# Nanobody substitutions against a Parcubacteria nucleotidyltransferase

The target, a nucleotidyltransferase from the Parcubacteria group: MGPDKNKDDTAYLRLMLDAFAKIRAFTEGMSYEDFSVDSKSQSAVIMQLEVVGELAKKVPDSIKISIDIPWKQMAGLRDVVAHDYFSIDLPTIWYTLKNNVPAAALRIKEYLE

The starting nanobody binder, numbered sequentially along its chain: QVQLQESGGGLVQPGGSLRLSCSASGSISSITTIGWYRQALGKQRELVANILDDGFPRYIDSVKGRFTISRDNAKNMVYLQMNSLKPEDTAVYFCNARVQSSFSLRIAPSYWGQGTQVTVSS

The predicted pose of the binder on its target:
């Protein structure tokens, strides 16, 4: 439960960290070759990236200015999944999971400390 | 923003070997894939091999077992070791890199080198 309307400005950040943790769990121990043939893991990861996109839209601007991550690009994840699903590229997703996700998670965790 | 420079092309006899090198500079930390395409005279440019950021290689069937792609992140270099060369491998070989914006899901835009000629002839 986020205290969204009840003054907890950081609830969306914690939900984003939850989504990132799920992505890590879903791909634990996988190589790209494993991921590339596992449509269940692909779908699970894509769903969590969509969730991250929705949450990024909901984080207040006053918080966004304090966390140096690519908010606009993250918010755009929802639109790609919803409207452009068949243009999604697996090597690009894999790069996002291995590089962008951990970096963003670290920055959010640092802010919440 | 990425500049690519190939080297290592040349003339070699059938059965011989060459090693191509590609030096990457600029905004290289965002490269999703880097690798090699080739274009023979009168033909379309075709993928030969590429390597993902984490080192996973991919090859077209006609070069599997003969070509090996590798990446040295410390030197910002990508190599294509070409063994057991055949006349049909004759082409201009181009280095290609795809550079991702953060949190992208679509295929990234490409950058190209200027090419290096490989000629396999007796």
């Amino acid at each position: 439960m986020g205290p969204d309307k009840n003054k907890d400005d950081t609830a969306y950040l914690r939900l984003m960290l939850d989504a990132f943790a799920k992505i890590r769990a879903f791909t634990e121990g996988m190589s790209y070759e494993d991921f590339s043939v596992d449509s269940k893991s692909q779908s699970a990861v894509i769903m969590q990236l969509e969730v991250v996109g929705e949450l990024a839209k909901k984080v207040p601007d006053s918080i966004k200015i304090s966390i140096d991550i690519p908010w606009k690009q993250m918010a755009g994840l929802r639109d790609v999944v919803a409207h452009d699903y068949f243009s999604i590229d697996l090597p690009t997703i894999w790069y996002t999971l291995k590089n962008n996700v951990p970096a963003a998670a670290l920055r959010i965790k640092e802010y919440l400390e | 923003q990425v500049q690519l420079q190939e080297s290592g092309g040349g003339l070699v006899q059938p059965g011989g070997s060459l090693r191509l090198s590609c030096s990457a500079s600029g905004s290289i930390s965002s490269i999703t894939t880097i690798g090699w395409y080739r274009q023979a005279l009168g033909k379309q440019r075709e993928l030969v091999a590429n390597i993902l950021d984490d080192g996973f290689p991919r090859y077209i069937d006609s070069v599997k077992g003969r070509f090996t792609i590798s990446r040295d992140n410390a030197k910002n270099m990508v190599y294509l070791q070409m063994n057991s060369l055949k006349p049909e491998d004759t082409a201009v070989y181009f280095c290609n890199a795809r550079v991702q914006s953060s949190f992208s899901l679509r295929i990234a835009p490409s950058y190209w080198g200027q090419g290096t000629q490989v000629t396999v002839s007796s």

All structures and binding effects here come from computed predictions of the complex, not from measurement.

## Isoleucine 28 to threonine, aspartate 53 to glutamate, phenylalanine 56 to tyrosine, arginine 98 to lysine

Problem: What do these substitutions, spread across the binder's three CDR loops, do to the starting design?

Solution: The predicted effect is negative, so the start remains the parent sequence, the best design so far. In the parent, Asp53 hydrogen-bonds to target Asn99, Phe56 rests on target Tyr32 and Glu33, and Ile28 and Arg98 make no steady contact. The variant has no reliable pose, leaving the cause unclear.

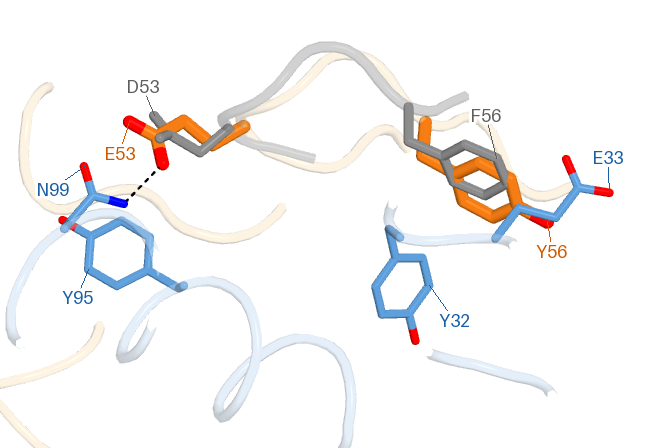
Phenylalanine 56 to tyrosine and aspartate 53 to glutamate, with old side chains gray, new ones orange, and target Tyr32, Glu33, Tyr95 and Asn99 blue. Here and below, any dashes link polar atoms that lie close in one sampled model; the discussion ignores those that don't recur across predictions.

## Serine 30 to phenylalanine, aspartate 53 to tyrosine, phenylalanine 103 to valine, serine 104 to tyrosine

Problem: How does the binder fare with its aromatic rings redistributed?

Solution: The predicted effect is strongly negative, and the model cannot place the binder confidently. The parent's Phe103, in CDR3, fills a largely hydrophobic pocket that includes target Pro70, Met74, Leu77 and Val101. Valine probably underfills it, though the new rings may also interfere.

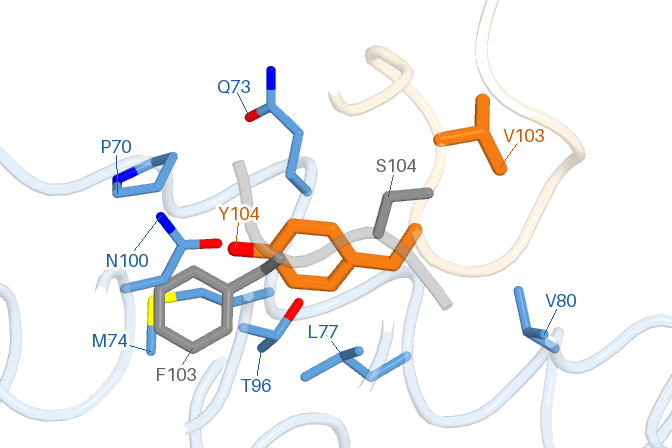
Phenylalanine 103 to valine and serine 104 to tyrosine, laid onto the earlier pose near target Pro70, Met74 and Leu77.

## Threonine 32 to leucine, arginine 58 to glutamate, phenylalanine 103 to leucine, serine 104 to phenylalanine

Problem: What follows when these substitutions add hydrophobic groups and reverse a CDR2 charge?

Solution: A large negative effect is predicted, with no dependable pose. Leucine lacks Phe103's flat ring, and phenylalanine may crowd position 104, whose backbone hydrogen-bonds to target Thr96 in the parent. Neither is tested alone.

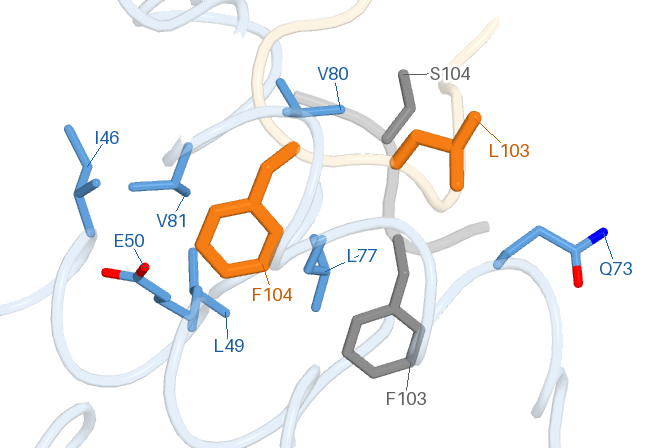
Phenylalanine 103 to leucine and serine 104 to phenylalanine, laid onto the earlier pose near target Leu49, Leu77 and Val80.

## Glutamine 100 to isoleucine, serine 102 to leucine

Problem: How does a more hydrophobic CDR3 compare?

Solution: The predicted effect is sharply negative, and the placement is uncertain. The parent's Gln100 lies against target Thr92 and Tyr95 and hydrogen-bonds to Thr96, while Ser102 touches target Pro70. Isoleucine's side chain cannot make that bond, a plausible cost.

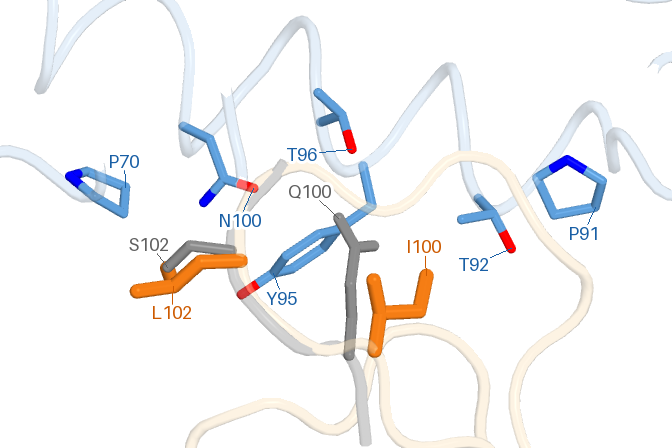
Glutamine 100 to isoleucine and serine 102 to leucine, near target Pro70, Thr92, Tyr95 and Thr96.

## Aspartate 54 to threonine, phenylalanine 56 to leucine

Problem: What happens when CDR2 gives up a charge and a ring?

Solution: The prediction is strongly negative, with no trustworthy pose. The parent's Asp54 hydrogen-bonds to target Trp94. Threonine may be a poorer partner for it, and leucine may cover target Tyr32 less well than Phe56 does.

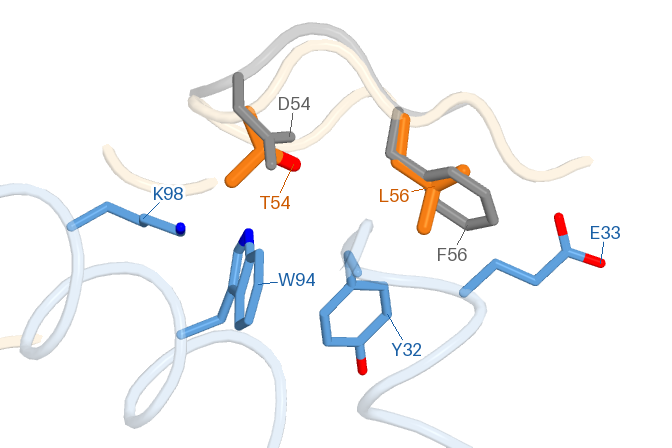
Phenylalanine 56 to leucine and aspartate 54 to threonine, laid onto the earlier pose near target Tyr32, Glu33 and Trp94.

## Aspartate 54 to serine, phenylalanine 56 to tryptophan

Problem: What about a smaller polar group and a larger ring at those positions?

Solution: This step also has a large negative predicted effect and no settled pose. Like the previous one, it removes the carboxylate facing target Trp94. That suggests Asp54 matters, although tryptophan's bulk could contribute.

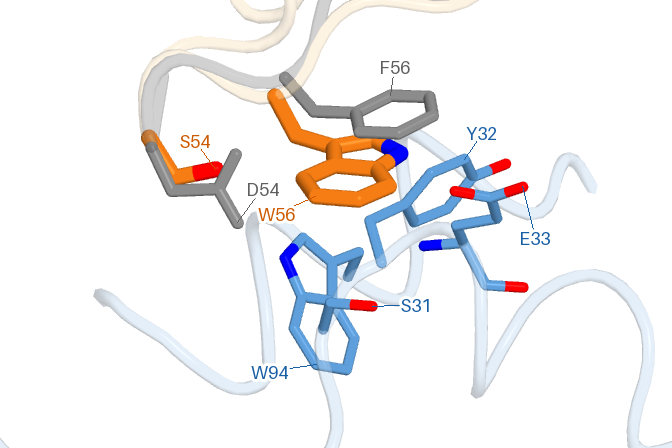
Phenylalanine 56 to tryptophan and aspartate 54 to serine, near target Tyr32, Glu33 and Trp94.

## Threonine 32 to valine, phenylalanine 56 to tyrosine

Problem: What comes of removing a hydroxyl in CDR1 and adding one in CDR2?

Solution: The predicted effect is strongly positive, and both substitutions enter the parent sequence. Val32 keeps threonine's contact with target Tyr95 and adds Pro91; a nonpolar side chain of the same shape plausibly suits those rings. Tyr56 stays against target Tyr32 and Glu33. The pair shares the credit.

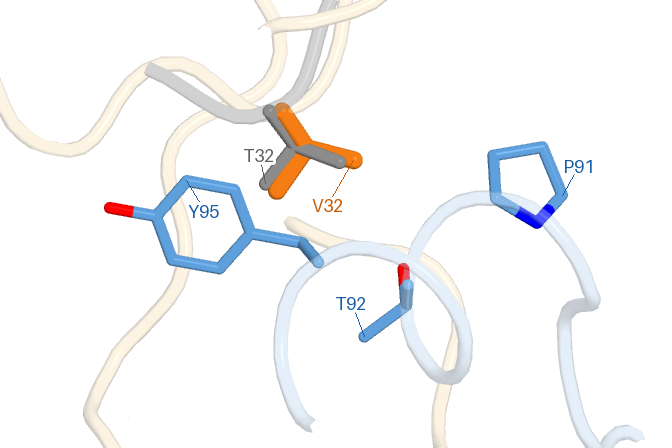
Threonine 32 to valine, near target Pro91, Thr92 and Tyr95.

## Valine 32 to phenylalanine, tyrosine 56 to glycine, glutamine 100 to isoleucine, phenylalanine 103 to tryptophan

Problem: How does the new parent respond to this reshuffling of bulk?

Solution: The predicted effect is heavily negative. Phe32 adds contact with target Thr92, and Trp103 with target Leu77. However, Gly56 leaves target Tyr32 and Glu33, Ile100 loses the hydrogen bond to target Thr96, and Asp54 releases target Trp94. These losses appear to outweigh the added packing.

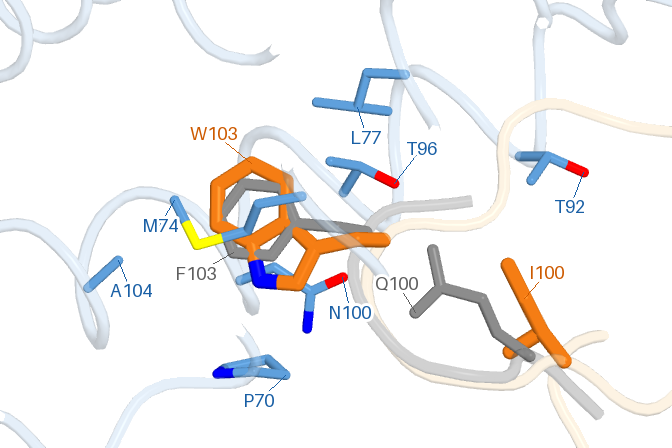
Phenylalanine 103 to tryptophan and glutamine 100 to isoleucine, near target Met74, Leu77, Thr92 and Thr96.

## Isoleucine 31 to leucine, serine 102 to glutamate, phenylalanine 103 to isoleucine, arginine 106 to lysine

Problem: What does one CDR1 substitution do alongside three in CDR3?

Solution: A large negative effect is predicted, without a credible pose. Isoleucine may fit Phe103's pocket poorly. The step also alters Ser102, which hydrogen-bonds to target Asn100, and Arg106, which forms a salt bridge with target Asp84, so the cause is unresolved.

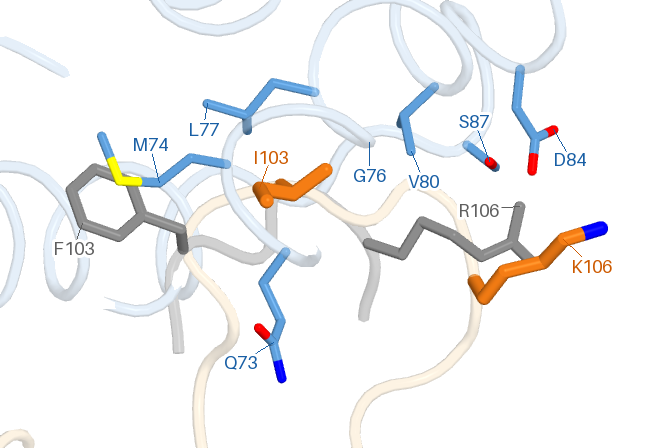
Phenylalanine 103 to isoleucine and arginine 106 to lysine, laid onto the earlier pose near target Met74, Leu77 and Asp84.

## Arginine 58 to lysine, leucine 105 to phenylalanine

Problem: How does another CDR3 ring fare with a conservative CDR2 substitution?

Solution: The predicted effect is negative. Phe105 keeps leucine's backbone hydrogen bond to target Asp89 and reaches Ile46, Leu49 and Glu50, but leaves Ile88. Lys58 gives up only glancing contacts. The ring may sit less comfortably than leucine despite its wider reach.

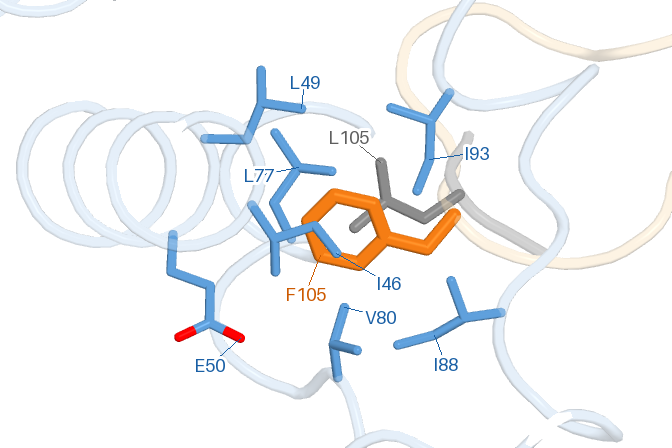
Leucine 105 to phenylalanine, near target Ile46, Leu49, Glu50 and Ile88.

## Arginine 106 to lysine, alanine 108 to arginine

Problem: What does rearranging CDR3's positive charges do?

Solution: Here the prediction is negative. Lys106 retains the salt bridge with target Asp84, but the backbone hydrogen bond to target Thr92 disappears, and Arg108 finds no steady partner. Arginine's broader charged group may suit position 106 better.

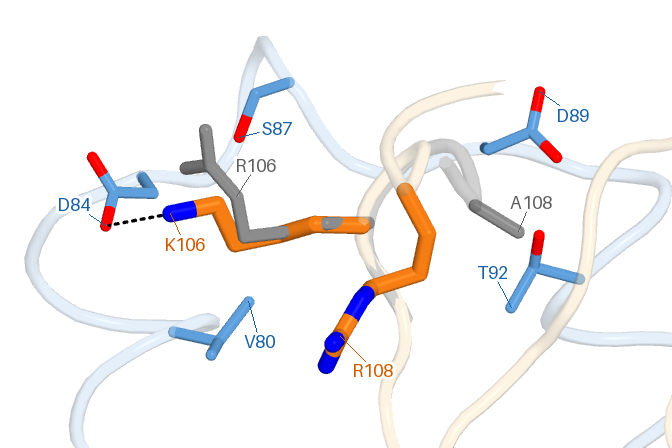
Arginine 106 to lysine and alanine 108 to arginine, near target Asp84, Asp89 and Thr92.

## Serine 102 to proline, serine 104 to glutamate

Problem: What happens when both neighbors of Phe103 change?

Solution: The predicted effect is positive, and both are carried forward. Pro102 stays on target Pro70, though without serine's hydrogen bond to Asn100, and Glu104 keeps the backbone bond to target Thr96. Phe103 gains target Leu77 but loses Gln73, while Leu105 trades target Val80 for Leu49 and Thr96. Proline may stiffen the loop favorably, but it is not tested alone.

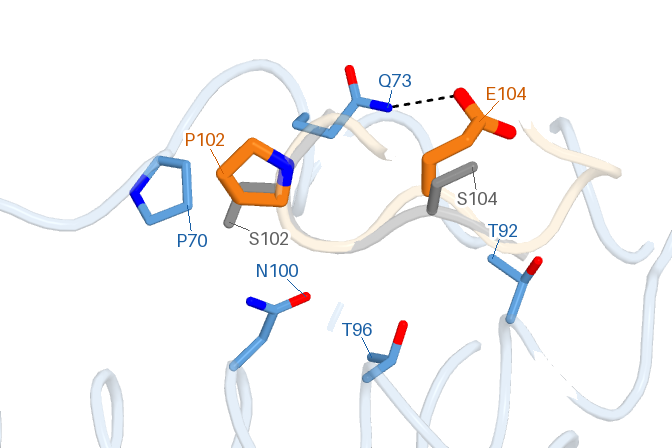
Serine 102 to proline and serine 104 to glutamate, near target Pro70, Thr96 and Asn100.

## Threonine 33 to isoleucine, aspartate 53 to glutamate

Problem: How do slightly larger side chains in CDR1 and CDR2 compare?

Solution: The predicted effect is strongly negative. Ile33 settles against target Pro91, Glu53 preserves aspartate's contacts with target Tyr95 and Asn99, and binder Arg98 gains a salt bridge with target Asp89. These contacts do not explain the result.

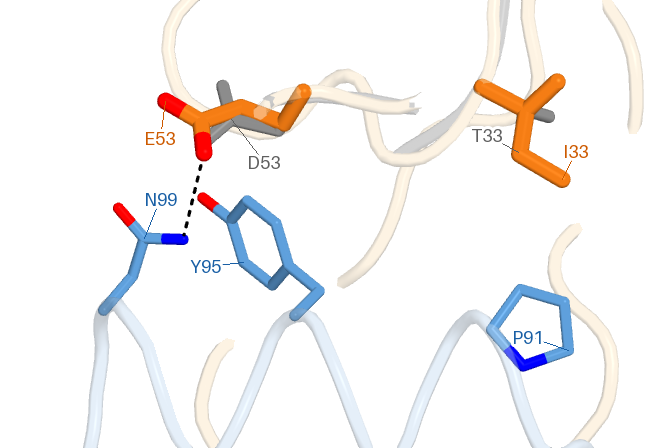
Aspartate 53 to glutamate and threonine 33 to isoleucine, near target Pro91, Tyr95 and Asn99.

## Serine 30 to tyrosine, isoleucine 31 to leucine, aspartate 53 to serine, leucine 105 to valine

Problem: What if CDR1 grows while CDR2 and CDR3 side chains shrink?

Solution: The predicted effect is large and negative. Tyr30 gains packing against target Tyr95, which Leu31 still only grazes. Ser53 loses the hydrogen bond to target Asn99, and Val105 loses target Leu49, Ile88 and Thr96 while gaining Val80. Both shorter side chains may lack the necessary reach.

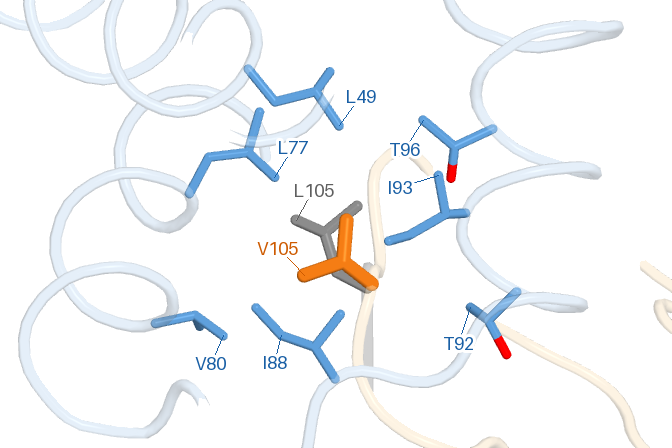
Leucine 105 to valine, near target Leu49, Leu77, Val80 and Ile88.

## Phenylalanine 103 to tyrosine, leucine 105 to alanine

Problem: How does CDR3 respond to an added hydroxyl and a trimmed side chain?

Solution: A strongly negative effect is predicted, and no convincing pose emerges. Tyrosine would bring a polar group into Phe103's mostly nonpolar pocket, while alanine would give up most of Leu105's hydrophobic packing. Either could be responsible.

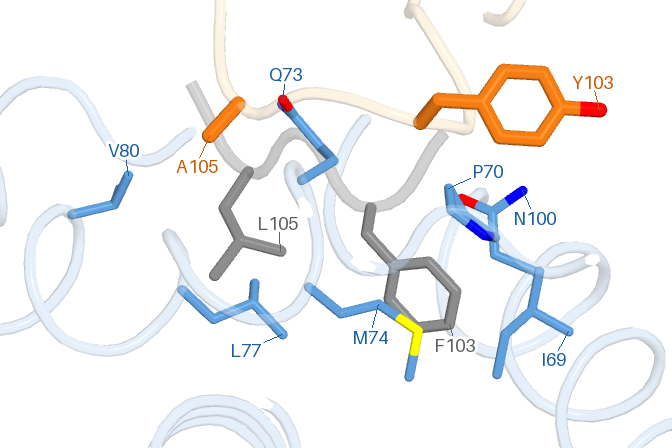
Leucine 105 to alanine and phenylalanine 103 to tyrosine, laid onto the earlier pose near target Met74, Leu77 and Val80.

## Leucine 52 to valine, arginine 106 to lysine

Problem: What do these conservative substitutions in CDR2 and CDR3 do?

Solution: Their predicted effect is sharply negative. Lys106 keeps the salt bridge with target Asp84 but no longer reaches Val80. Val52 adds target Pro91, yet binder Tyr56 slips off target Tyr32. Matching charge and hydrophobicity seems insufficient when shape changes.

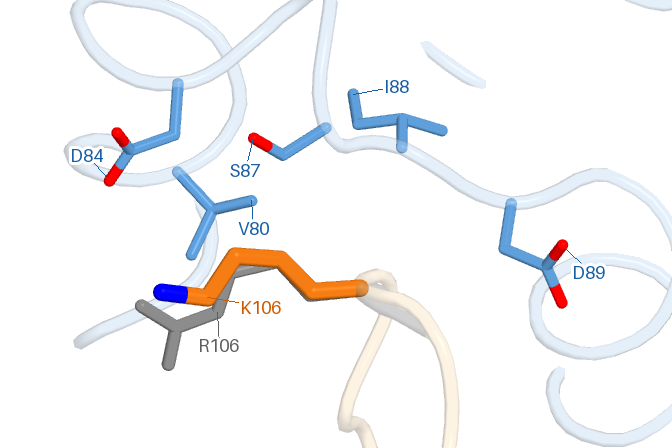
Arginine 106 to lysine, near target Val80, Asp84 and Ser87.

## Phenylalanine 103 to methionine, arginine 106 to lysine

Problem: How does a flexible side chain at 103 fare alongside lysine?

Solution: The prediction is strongly negative, with no reliable placement. Earlier Lys106 variants that keep Phe103 still hold a pose, so losing the ring probably adds to the damage. Methionine is hydrophobic but lacks its rigid, flat surface.

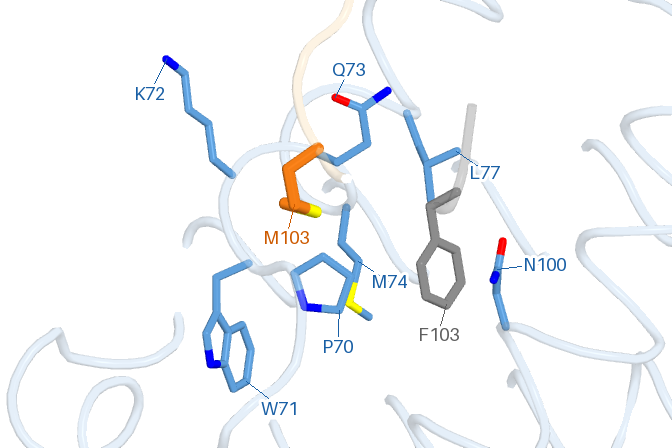
Phenylalanine 103 to methionine, laid onto the earlier pose near target Pro70, Met74 and Leu77.

## Serine 30 to glycine, aspartate 53 to glutamate, arginine 58 to lysine, glutamate 104 to serine

Problem: What happens when these CDR1 and CDR2 substitutions accompany a return to serine at 104?

Solution: The predicted effect is positive, and all four join the parent sequence. Gly30 makes a backbone hydrogen bond to target Tyr95, which serine only brushed, perhaps because glycine frees the backbone. Glu53 keeps the bond to target Asn99, and Val32 adds target Thr92. Ser104 loses its bond to target Thr96, and Lys58 has no steady contact. Glu53 and Lys58 also occur in unfavorable steps, so their value is uncertain.

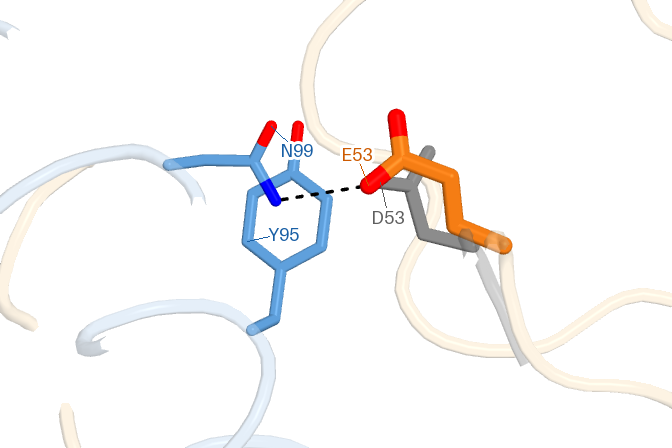
Aspartate 53 to glutamate, near target Tyr95 and Asn99.

## Leucine 52 to tyrosine, glutamate 53 to leucine

Problem: How does CDR2 fare with a ring added and a charge removed?

Solution: The predicted effect is strongly negative. Leu53 lies against target Tyr95 and Lys98 but cannot supply the hydrogen bond to Asn99. Tyr52 adds target Pro91 while binder Tyr56 loses target Tyr32, possibly through crowding. The parent sequence stays.

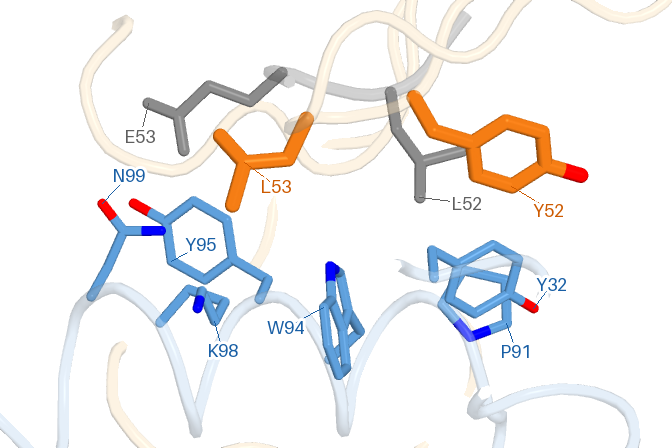
Glutamate 53 to leucine and leucine 52 to tyrosine, near target Tyr32, Pro91, Tyr95 and Asn99.

## The resulting design and the target's preferences

The best design has a confidently modelled interface and is predicted to bind far better than the start. It carries Gly30, Val32, Glu53, Tyr56, Lys58 and Pro102.

Final sequence: QVQLQESGGGLVQPGGSLRLSCSASGSISGIVTIGWYRQALGKQRELVANILEDGYPKYIDSVKGRFTISRDNAKNMVYLQMNSLKPEDTAVYFCNARVQSPFSLRIAPSYWGQGTQVTVSS

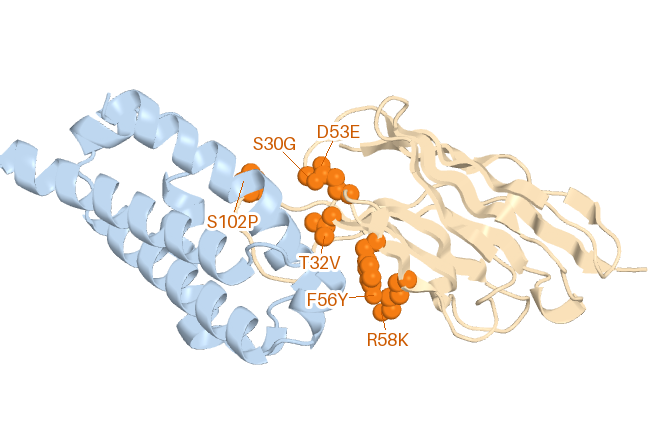
The whole final complex, with the target pale blue, the binder pale orange, and side chains that differ from the start as orange spheres.

Because substitutions come in groups, preferences at single positions are inferences. In CDR3, the predictions favor phenylalanine at 103 for the pocket around target Met74 and Leu77, with proline before it. They favor leucine at 105, whose side chain meets a hydrophobic patch while its backbone pairs with target Asp89. Arginine at 106 suits target Asp84, and glutamine at 100 suits target Thr96.

In CDR1, they favor glycine at 30 and a compact valine at 32 along the target helix bearing Tyr95. In CDR2, they favor an acidic residue at 53 for target Asn99, aspartate at 54 for target Trp94, and leucine at 52 with tyrosine at 56 against target Tyr32.

The predictions argue against replacing Phe103, resizing Leu52 or Leu105, exchanging Arg106 for lysine, and trading the polar groups at 53 and 100 for extra hydrophobic packing.